# Side-chain requirements at a nanobody interface with a DUF3293 protein

The site on the DUF3293 domain-containing protein from an Opitutae bacterium posed a problem of mixed chemistry. Hydrophobic side chains and exposed backbone lay between basic and acidic residues, so a binder had to cover nonpolar surface while accommodating charges of both signs.

Target sequence: MNREYFKTIFLIPKIPEFWPVEFAIITANNPMDVKLPDQENDLRNQKLFDKIRDKVFLNIVGSSPDRSHQEHSFALTCSIQEAIQIGEEFEQRAVFYVREGMLKLIECSSSKSQEMGSFEDRLLLG

Starting nanobody (VHH): QVQLVESGGGLVQAGGSLRLSCAASGSISSFNILGWYRQAPGKQRELVAVIPRGGSTDYADSVEGRSTISSDNAKNTVYLQLSSLKPEDTAVYYCNALLIDRRTRTEAYDYWGQGTQVTVSS

Folding the sequences together gives this model.
């Protein structure tokens, strides 16, 4: 598992008053952590958007703490099983999942999960 | 401004153990993530162990089962216990802390210590 995920922070322009009880944070960017050009990542995320457009979601950015690496993502209301399936479809090594404010990282290939603490502790405006 | 100071490094024979300490100038209970990283000569800095606040500890595969990260809030100190040391564990070990001011949520502060050398001889 890529351990750099543990330093991920989340950027959002406006913090909603409340969050769904369960949701995933999923991107189609940089499949298997291979950096792609922005244009290619935008096309991949458009496909993800098309898959989820009828579901409940918000735009959110997964970022390194210094904001030098950012991945446009979706905070999508869904089950763990649905999150893993979408992550696998878009060739993601892992997805983030939040339940009752607690964040975990789920490796798509194994379904192994790792607790990451409070989601709110990683949330910044931007 | 938070300062992090590592200690406890040194020369050790393969199979040995070391306990690294990181003293913080501020309260460590306020940090969102505490961690240890290392950098061997000619290599990129890599994660060794991390404690996210409210979450479980995690370890790099190369040290899993041979390391324990912990913290003592009263002493404002983060520890890394390394055992069954191998020559490939030779590196400078860095303490790291991430702080987000949850009241404003405008800045992420990523603090690093200056490092402590660990050398494992065969």
């Amino acid at each position: 598992m890529n351990r750099e995920y543990f330093k991920t922070i989340f950027l959002i322009p406006k913090i909603p008053e409340f969050w769904p009880v369960e949701f995933a944070i999923i991107t189609a960017n940089n499949p298997m952590d291979v950096k792609l050009p922005d244009q290619e990542n935008d096309l991949r995320n458009q496909k993800l958007f098309d898959k989820i457009r009828d579901k409940v979601f918000l735009n959110i950015v997964g970022s390194s703490p210094d904001r030098s690496h950012q991945e446009h993502s979706f905070a999508l209301t869904c089950s763990i099983q649905e999150a893993i399936q979408i992550g696998e479809e878009f060739e993601q090594r892992a997805v983030f999942y939040v339940r009752e404010g607690m964040l975990k990282l789920i490796e798509c290939s194994s379904s192994k999960s790792q607790e990451m603490g409070s989601f709110e502790d990683r949330l910044l405006l931007g | 401004q938070v300062q992090l100071v590592e200690s406890g490094g040194g020369l050790v024979q393969a199979g040995g153990s070391l306990r690294l300490s990181c003293a913080a100038s501020g309260s460590i209970s306020s940090f969102n993530i505490l961690g240890w990283y290392r950098q061997a000569p000619g290599k990129q800095r890599e994660l060794v162990a991390v404690i996210p606040r409210g979450g479980s500890t995690d370890y790099a595969d190369s040290v899993e089962g041979r390391s324990t990260i912990s913290s003592d809030n009263a002493k404002n100190t983060v520890y890394l216990q390394l055992s069954s040391l191998k020559p490939e564990d030779t590196a400078v070990y860095y303490c790291n802390a991430l702080l987000i001011d949850r009241r404003t949520r405008t800045e992420a502060y990523d603090y690093w210590g200056q490092g402590t050398q660990v050398t494992v001889s065969s």

All structures and outcomes here reflect a predictive model's assessment of the interface, with no laboratory measurement behind them. Residues were numbered sequentially along each chain, without an antibody numbering scheme. Each mutant was built on and compared with the template, the best design up to that point. All mutations were in the binder.

## The CDR3 tip and CDR2 loop

Taken together, T104R and R105P appeared in the prediction to disfavor binding. In CDR3, R105 had formed a salt bridge with target E120, hydrogen-bonded to the backbone of E120 and L123, and packed against L124. Proline lost these interactions, although it kept a main-chain hydrogen bond with target L125 and packed against that residue. The new R104 found no stable partner, so it probably offered little compensation.

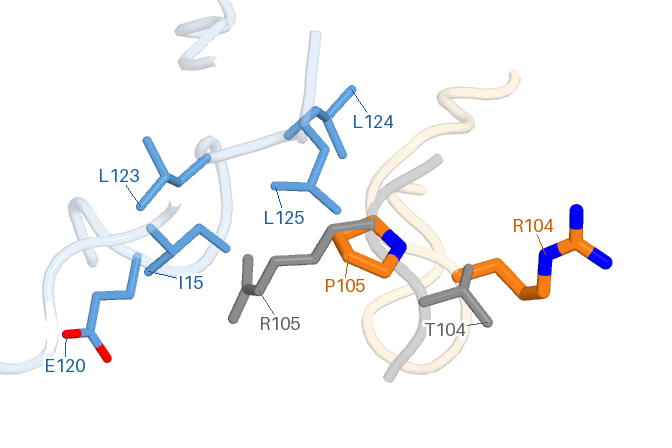
R105P and T104R near target E120, L123, L124 and L125, with old side chains in gray, new ones in orange and target residues in blue. In every panel, a dashed line is a polar contact in that particular model; the text goes by what most predictions agree on, which may be fewer bonds.

P52R with G54I was predicted to impair binding. In CDR2, P52 had rested on target M116, while G54 had only grazed target M102 and G117. The mutant could not be placed reliably. Two bulky side chains may have crowded this turn, but their effects could not be separated.

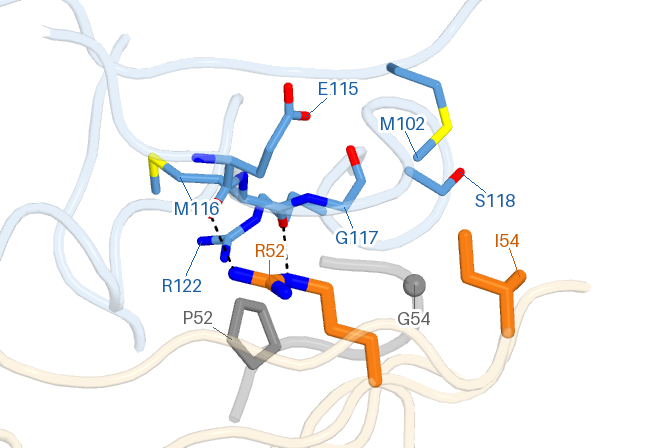
P52R and G54I near target M102, M116 and G117.

For the CDR2 mutant R53S/G55S/S56Y, predicted affinity fell relative to the template. The salt bridge from R53 to target D121 became a serine hydrogen bond, and binder N32 lost its bond to the D121 backbone. Y56 gained packing against target M102 and E115, whereas S55 made no lasting contact. The added aromatic surface did not bring a net benefit, and no single mutation could be blamed.

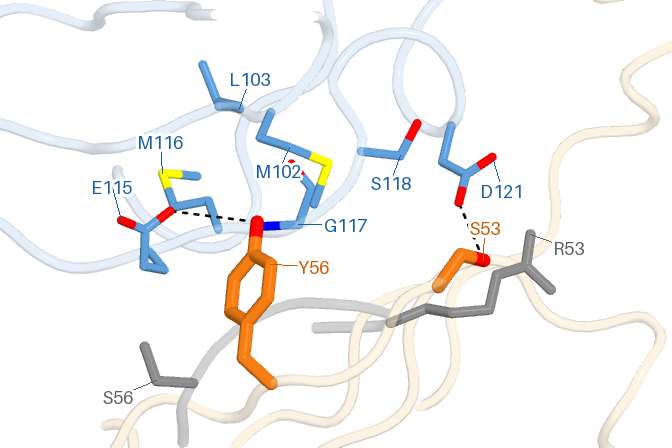
R53S and S56Y near target M102, E115 and D121.

## Contacts around target F6, Q114 and P65

Following V50W, T57H and A108Y, the modelled complex was much less stable. V50 in CDR2 had packed against target F6 and A108 in CDR3 against target P65, while T57 had only brushed Q114. No dependable binding geometry emerged. Large rings replacing small packing residues could plausibly have held the two surfaces apart.

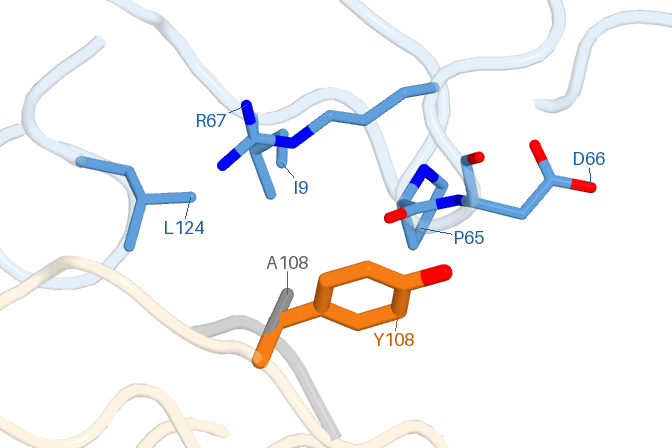
A108Y near target I9, P65 and L124.

As a pair, S56Y and T57P appeared to weaken the predicted binding. The original CDR2 residues had lain at the fringe of target Q114 and E115, and neither replacement made a persistent contact. So little was lost that the contacts did not explain the result, although both mutants carrying Y56 had now fared worse.

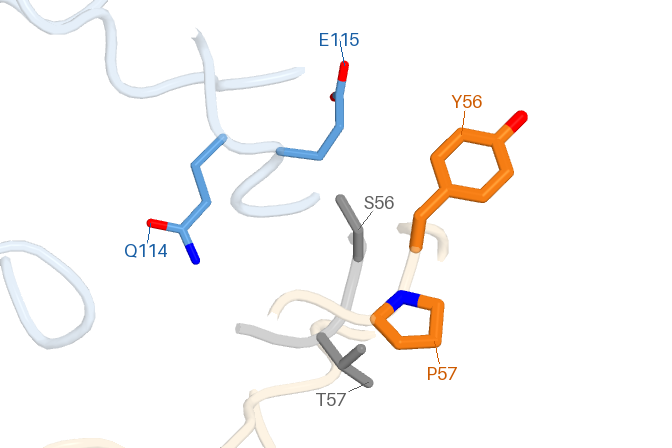
S56Y and T57P near target Q114 and E115.

## Charged and polar contacts across the CDRs

The combination of R53P, D58T and R102G probably impaired binding, according to the model. R53 in CDR2 and R102 in CDR3 had each formed a salt bridge with target D121. D58 had paired with target R3 and packed against R3, F6 and Q114. The mutant's placement was uncertain, and removing both positive charges beside D121 was one possible cause.

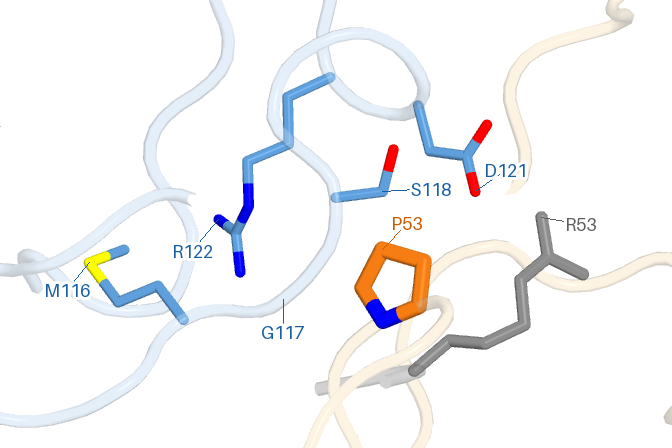
R53P near target G117, D121 and R122.

For the Y59F/R102Y/R105L mutant, computed affinity fell sharply. Y59 in CDR2 had bonded to target R3 through its backbone, which phenylalanine could in principle also do. Tyrosine and leucine, however, could not reproduce the CDR3 arginines' salt bridges to target D121 and E120. With no reliable complex to inspect, the loss of those charges remained a likely but unproven explanation.

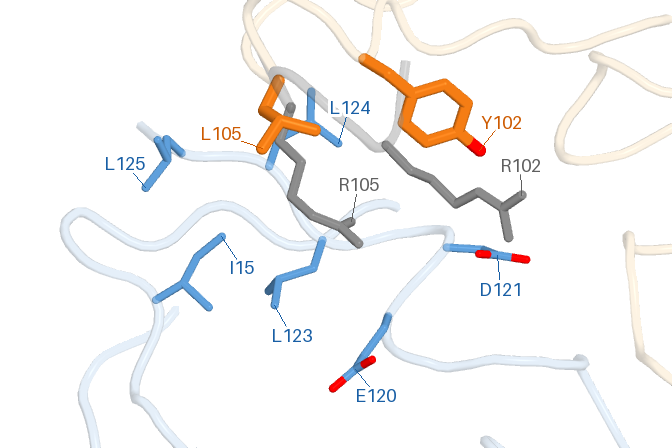
R105L and R102Y near target E120, D121 and L124.

After I33R and Y59N, the predicted complex was far less stable. I33 in CDR1 had packed against target R122, and Y59 had supplied the backbone bond to target R3. The model settled on no clear arrangement. An arginine at position 33 might have been repelled by target R122 and nearby K7, although a contribution from Y59N could not be excluded.

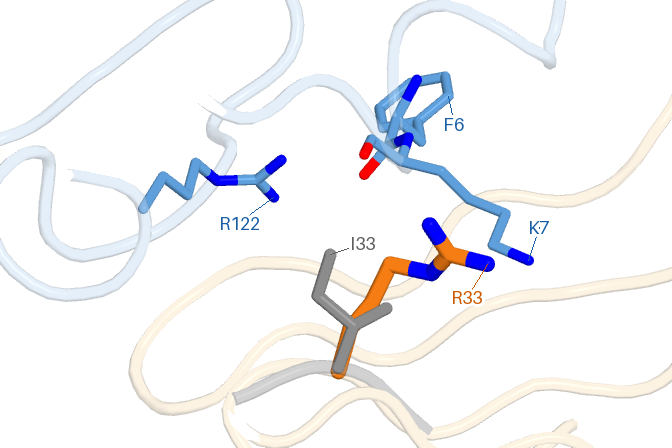
I33R overlaid on the template's pose, near target F6, K7 and R122.

Jointly, the CDR3 mutations N96R and L98T appeared in the model to disfavor binding strongly. N96 had hydrogen-bonded to target K7, and L98 had packed against P65. The mutant lacked a credible docked position. Arginine may have set a positive charge against the lysine, while threonine offered less nonpolar surface to the proline.

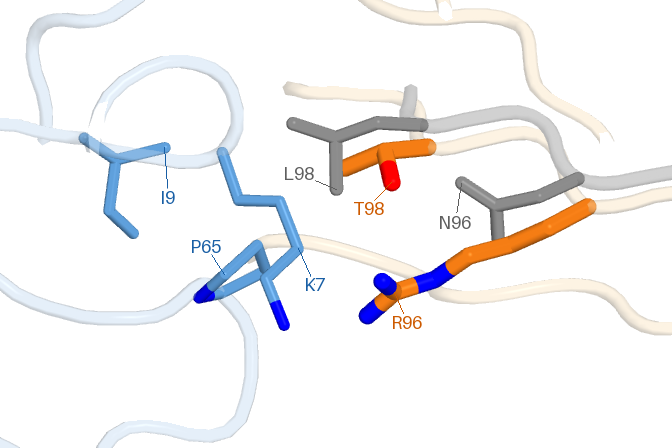
N96R and L98T near target K7, I9 and P65.

## The CDR2 strand and CDR3 packing surface

G55S, T57P and D58Y together were predicted to improve binding. Where G55 had made only glancing contact, serine packed against target E115 and hydrogen-bonded to the G117 backbone. Y58 gave up the aspartate's contacts with target R3, including the salt bridge, but still packed against F6 and Q114, a surface plausibly better suited to an aromatic ring. P57 remained peripheral.

Elsewhere, binder S56 gained a backbone hydrogen bond to target Q114, L98 reached K7 and I100 reached I9, while N32 lost its hold on D121. G55S and T57P had each appeared in a poorer mutant, so their value may have depended on their neighbors. All three mutations were carried forward as the new template.

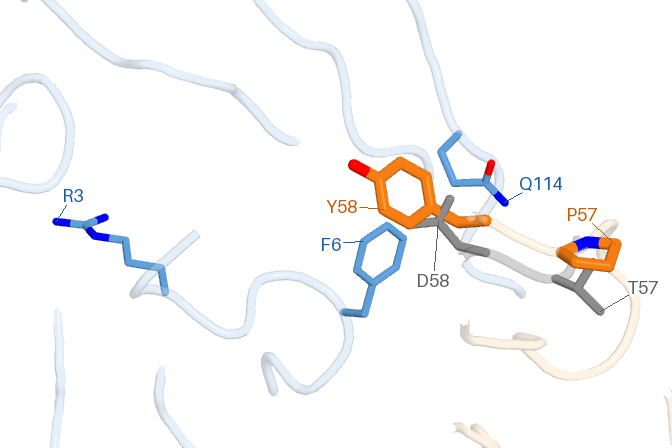
D58Y and T57P near target R3, F6 and Q114.

For the CDR3 mutant N96W/I100Y, predicted affinity dropped far below that of the new template. N96 had by then only skimmed target K7, but I100 had been nestled among I9, D121, R122 and L124. The mutant could not be positioned with confidence. The space that fitted isoleucine may have been too tight for tyrosine, and tryptophan added further bulk.

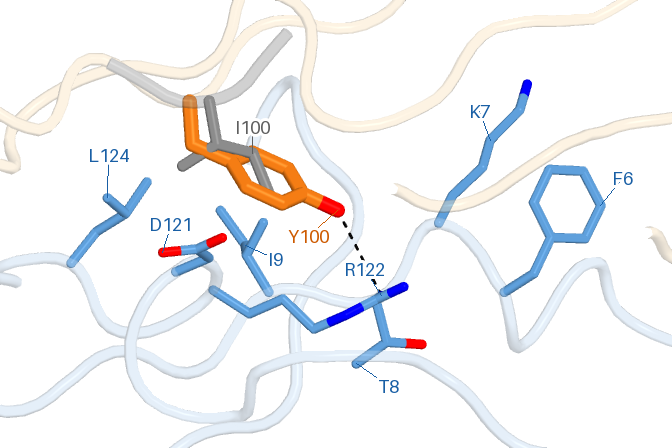
I100Y near target I9, D121, R122 and L124.

Following P52S, P57S and R102N, the computed complex was much less stable. S52 barely reached target M116, on which proline had packed, and S57 made no consistent contact. N102 lost both the packing and the salt bridge with target D121. Binder V50 also left F6 and S55 left E115 and G117, despite gains at N32, I33 and framework Y37. Removing the prolines may have loosened CDR2 just as CDR3 lost a charged anchor.

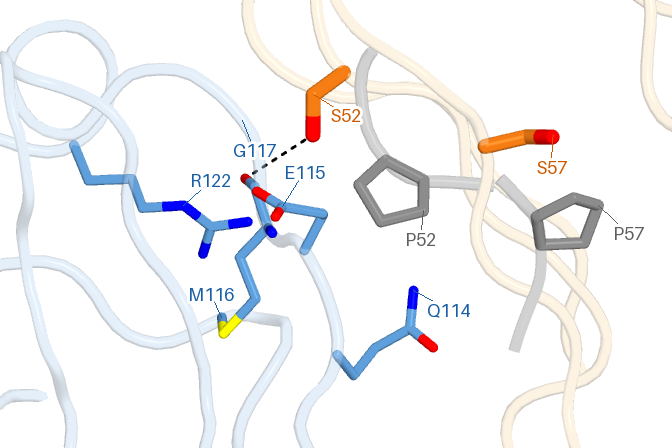
P52S and P57S near target Q114, M116 and G117.

In combination, V50W and T106V appeared to disfavor binding in the model. W50 kept the contact with target F6 and added M116, while V106 preserved the CDR3 backbone bond to target R67. However, binder S55 lost its contacts with E115 and G117, and R53 lost its salt bridge to D121, although N32 regained a bond to that residue's backbone. The larger ring may have displaced CDR2.

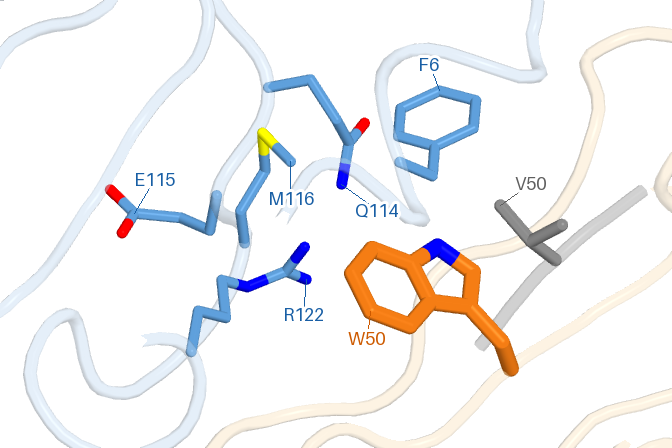
V50W near target F6, M116 and R122.

## The CDR1 edge and the return strand of CDR3

I33A with R53S probably improved binding, as judged by the prediction. I33 had packed against target F6 and K7 in this template, whereas alanine only grazed F6 and R122. S53 gave up the salt bridge to target D121 and lay loosely near G117. These reduced contacts did not account for the gain, although smaller side chains might have eased crowding. Both mutations were kept in the template.

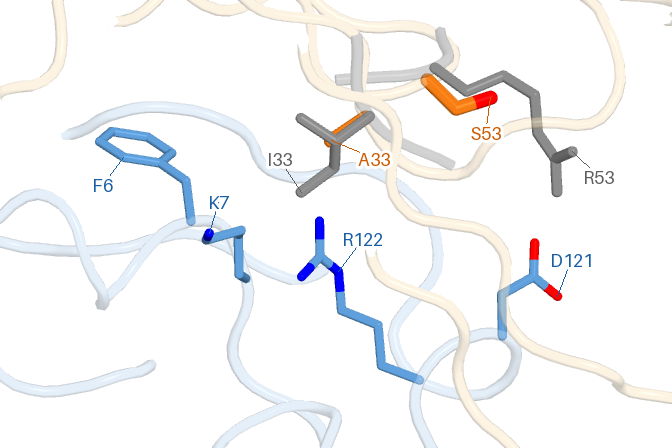
I33A and R53S near target F6, K7, D121 and R122.

For the CDR3 mutant T106V/A108L, modelled affinity fell steeply. T106 had bonded through its backbone to target R67, and A108 had fitted against I9 and P65. No trustworthy pose was obtained. Because valine at 106 had preserved its bond in an earlier mutant, crowding by leucine was the likelier cause, consistent with the poor result for the mutant containing A108Y.

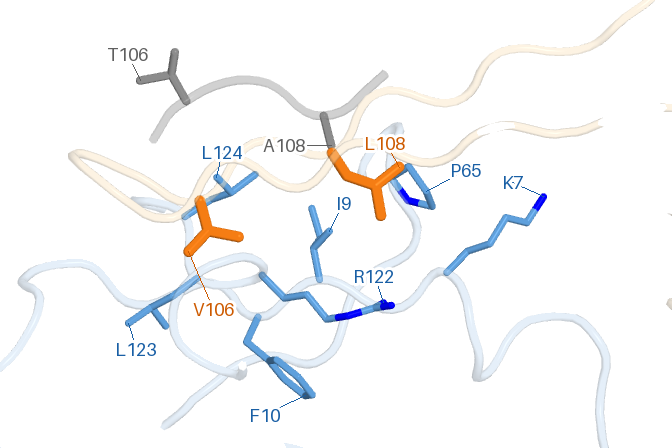
A108L and T106V overlaid on the template's pose, near target I9, P65 and L124.

With P57S and D110Q, the predicted complex was far less stable. P57 in CDR2 had scarcely touched target Q114, but D110 in CDR3 had formed a salt bridge with K7 and packed against K7 and P65. The binder's position became indeterminate. Neutral glutamine could not preserve the ion pair, though P57S, present in both of the mutants that removed this proline, may also have contributed.

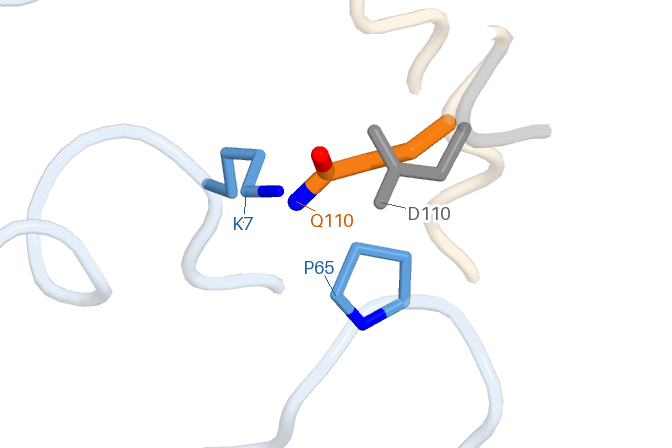
D110Q overlaid on the template's pose, near target K7 and P65.

## The assembled interface

The best design carried I33A, R53S, G55S, T57P and D58Y. It was predicted to bind far better than the starting nanobody, with a confidently modelled interface.

Final sequence: QVQLVESGGGLVQAGGSLRLSCAASGSISSFNALGWYRQAPGKQRELVAVIPSGSSPYYADSVEGRSTISSDNAKNTVYLQLSSLKPEDTAVYYCNALLIDRRTRTEAYDYWGQGTQVTVSS

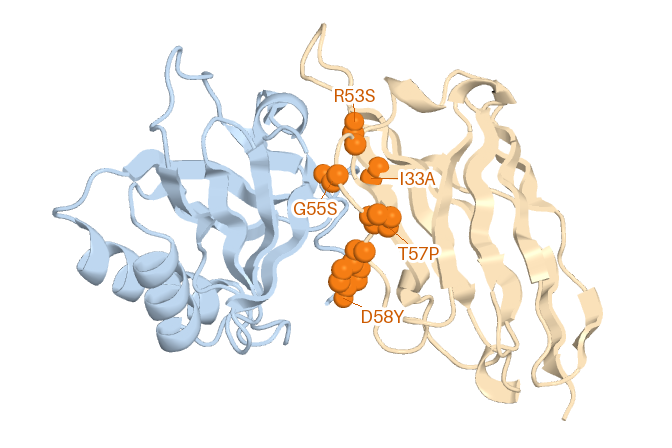
The final complex, with the target in pale blue, the binder in pale orange and side chains that differ from the start as orange spheres.

The predictions favored a CDR3 with complementary charges: R102 against target D121, R105 against E120 and the neighboring backbone, and D110 against K7. Between these, they favored aliphatic packing, with L98 on K7 and P65, I100 among I9, R122 and L124, and a small A108 against I9 and P65.

On the other side, the preferred binder covered target F6 with framework L47, a compact V50 and an aromatic Y58, and rested P52 on M116. Small polar residues at 55 and 56 bonded with G117 and Q114, accompanied by proline at 57. Small side chains were favored as a pair at 33 and 53, and the original salt bridges from 53 and 58 were dispensable in the final context.

The predictions argued against neutralizing the CDR3 charges, placing arginine at 33 or 96 near target K7, and adding bulk at 50, 56, 100 or 108. Because every mutant combined several mutations, these preferences for individual positions remained inferences.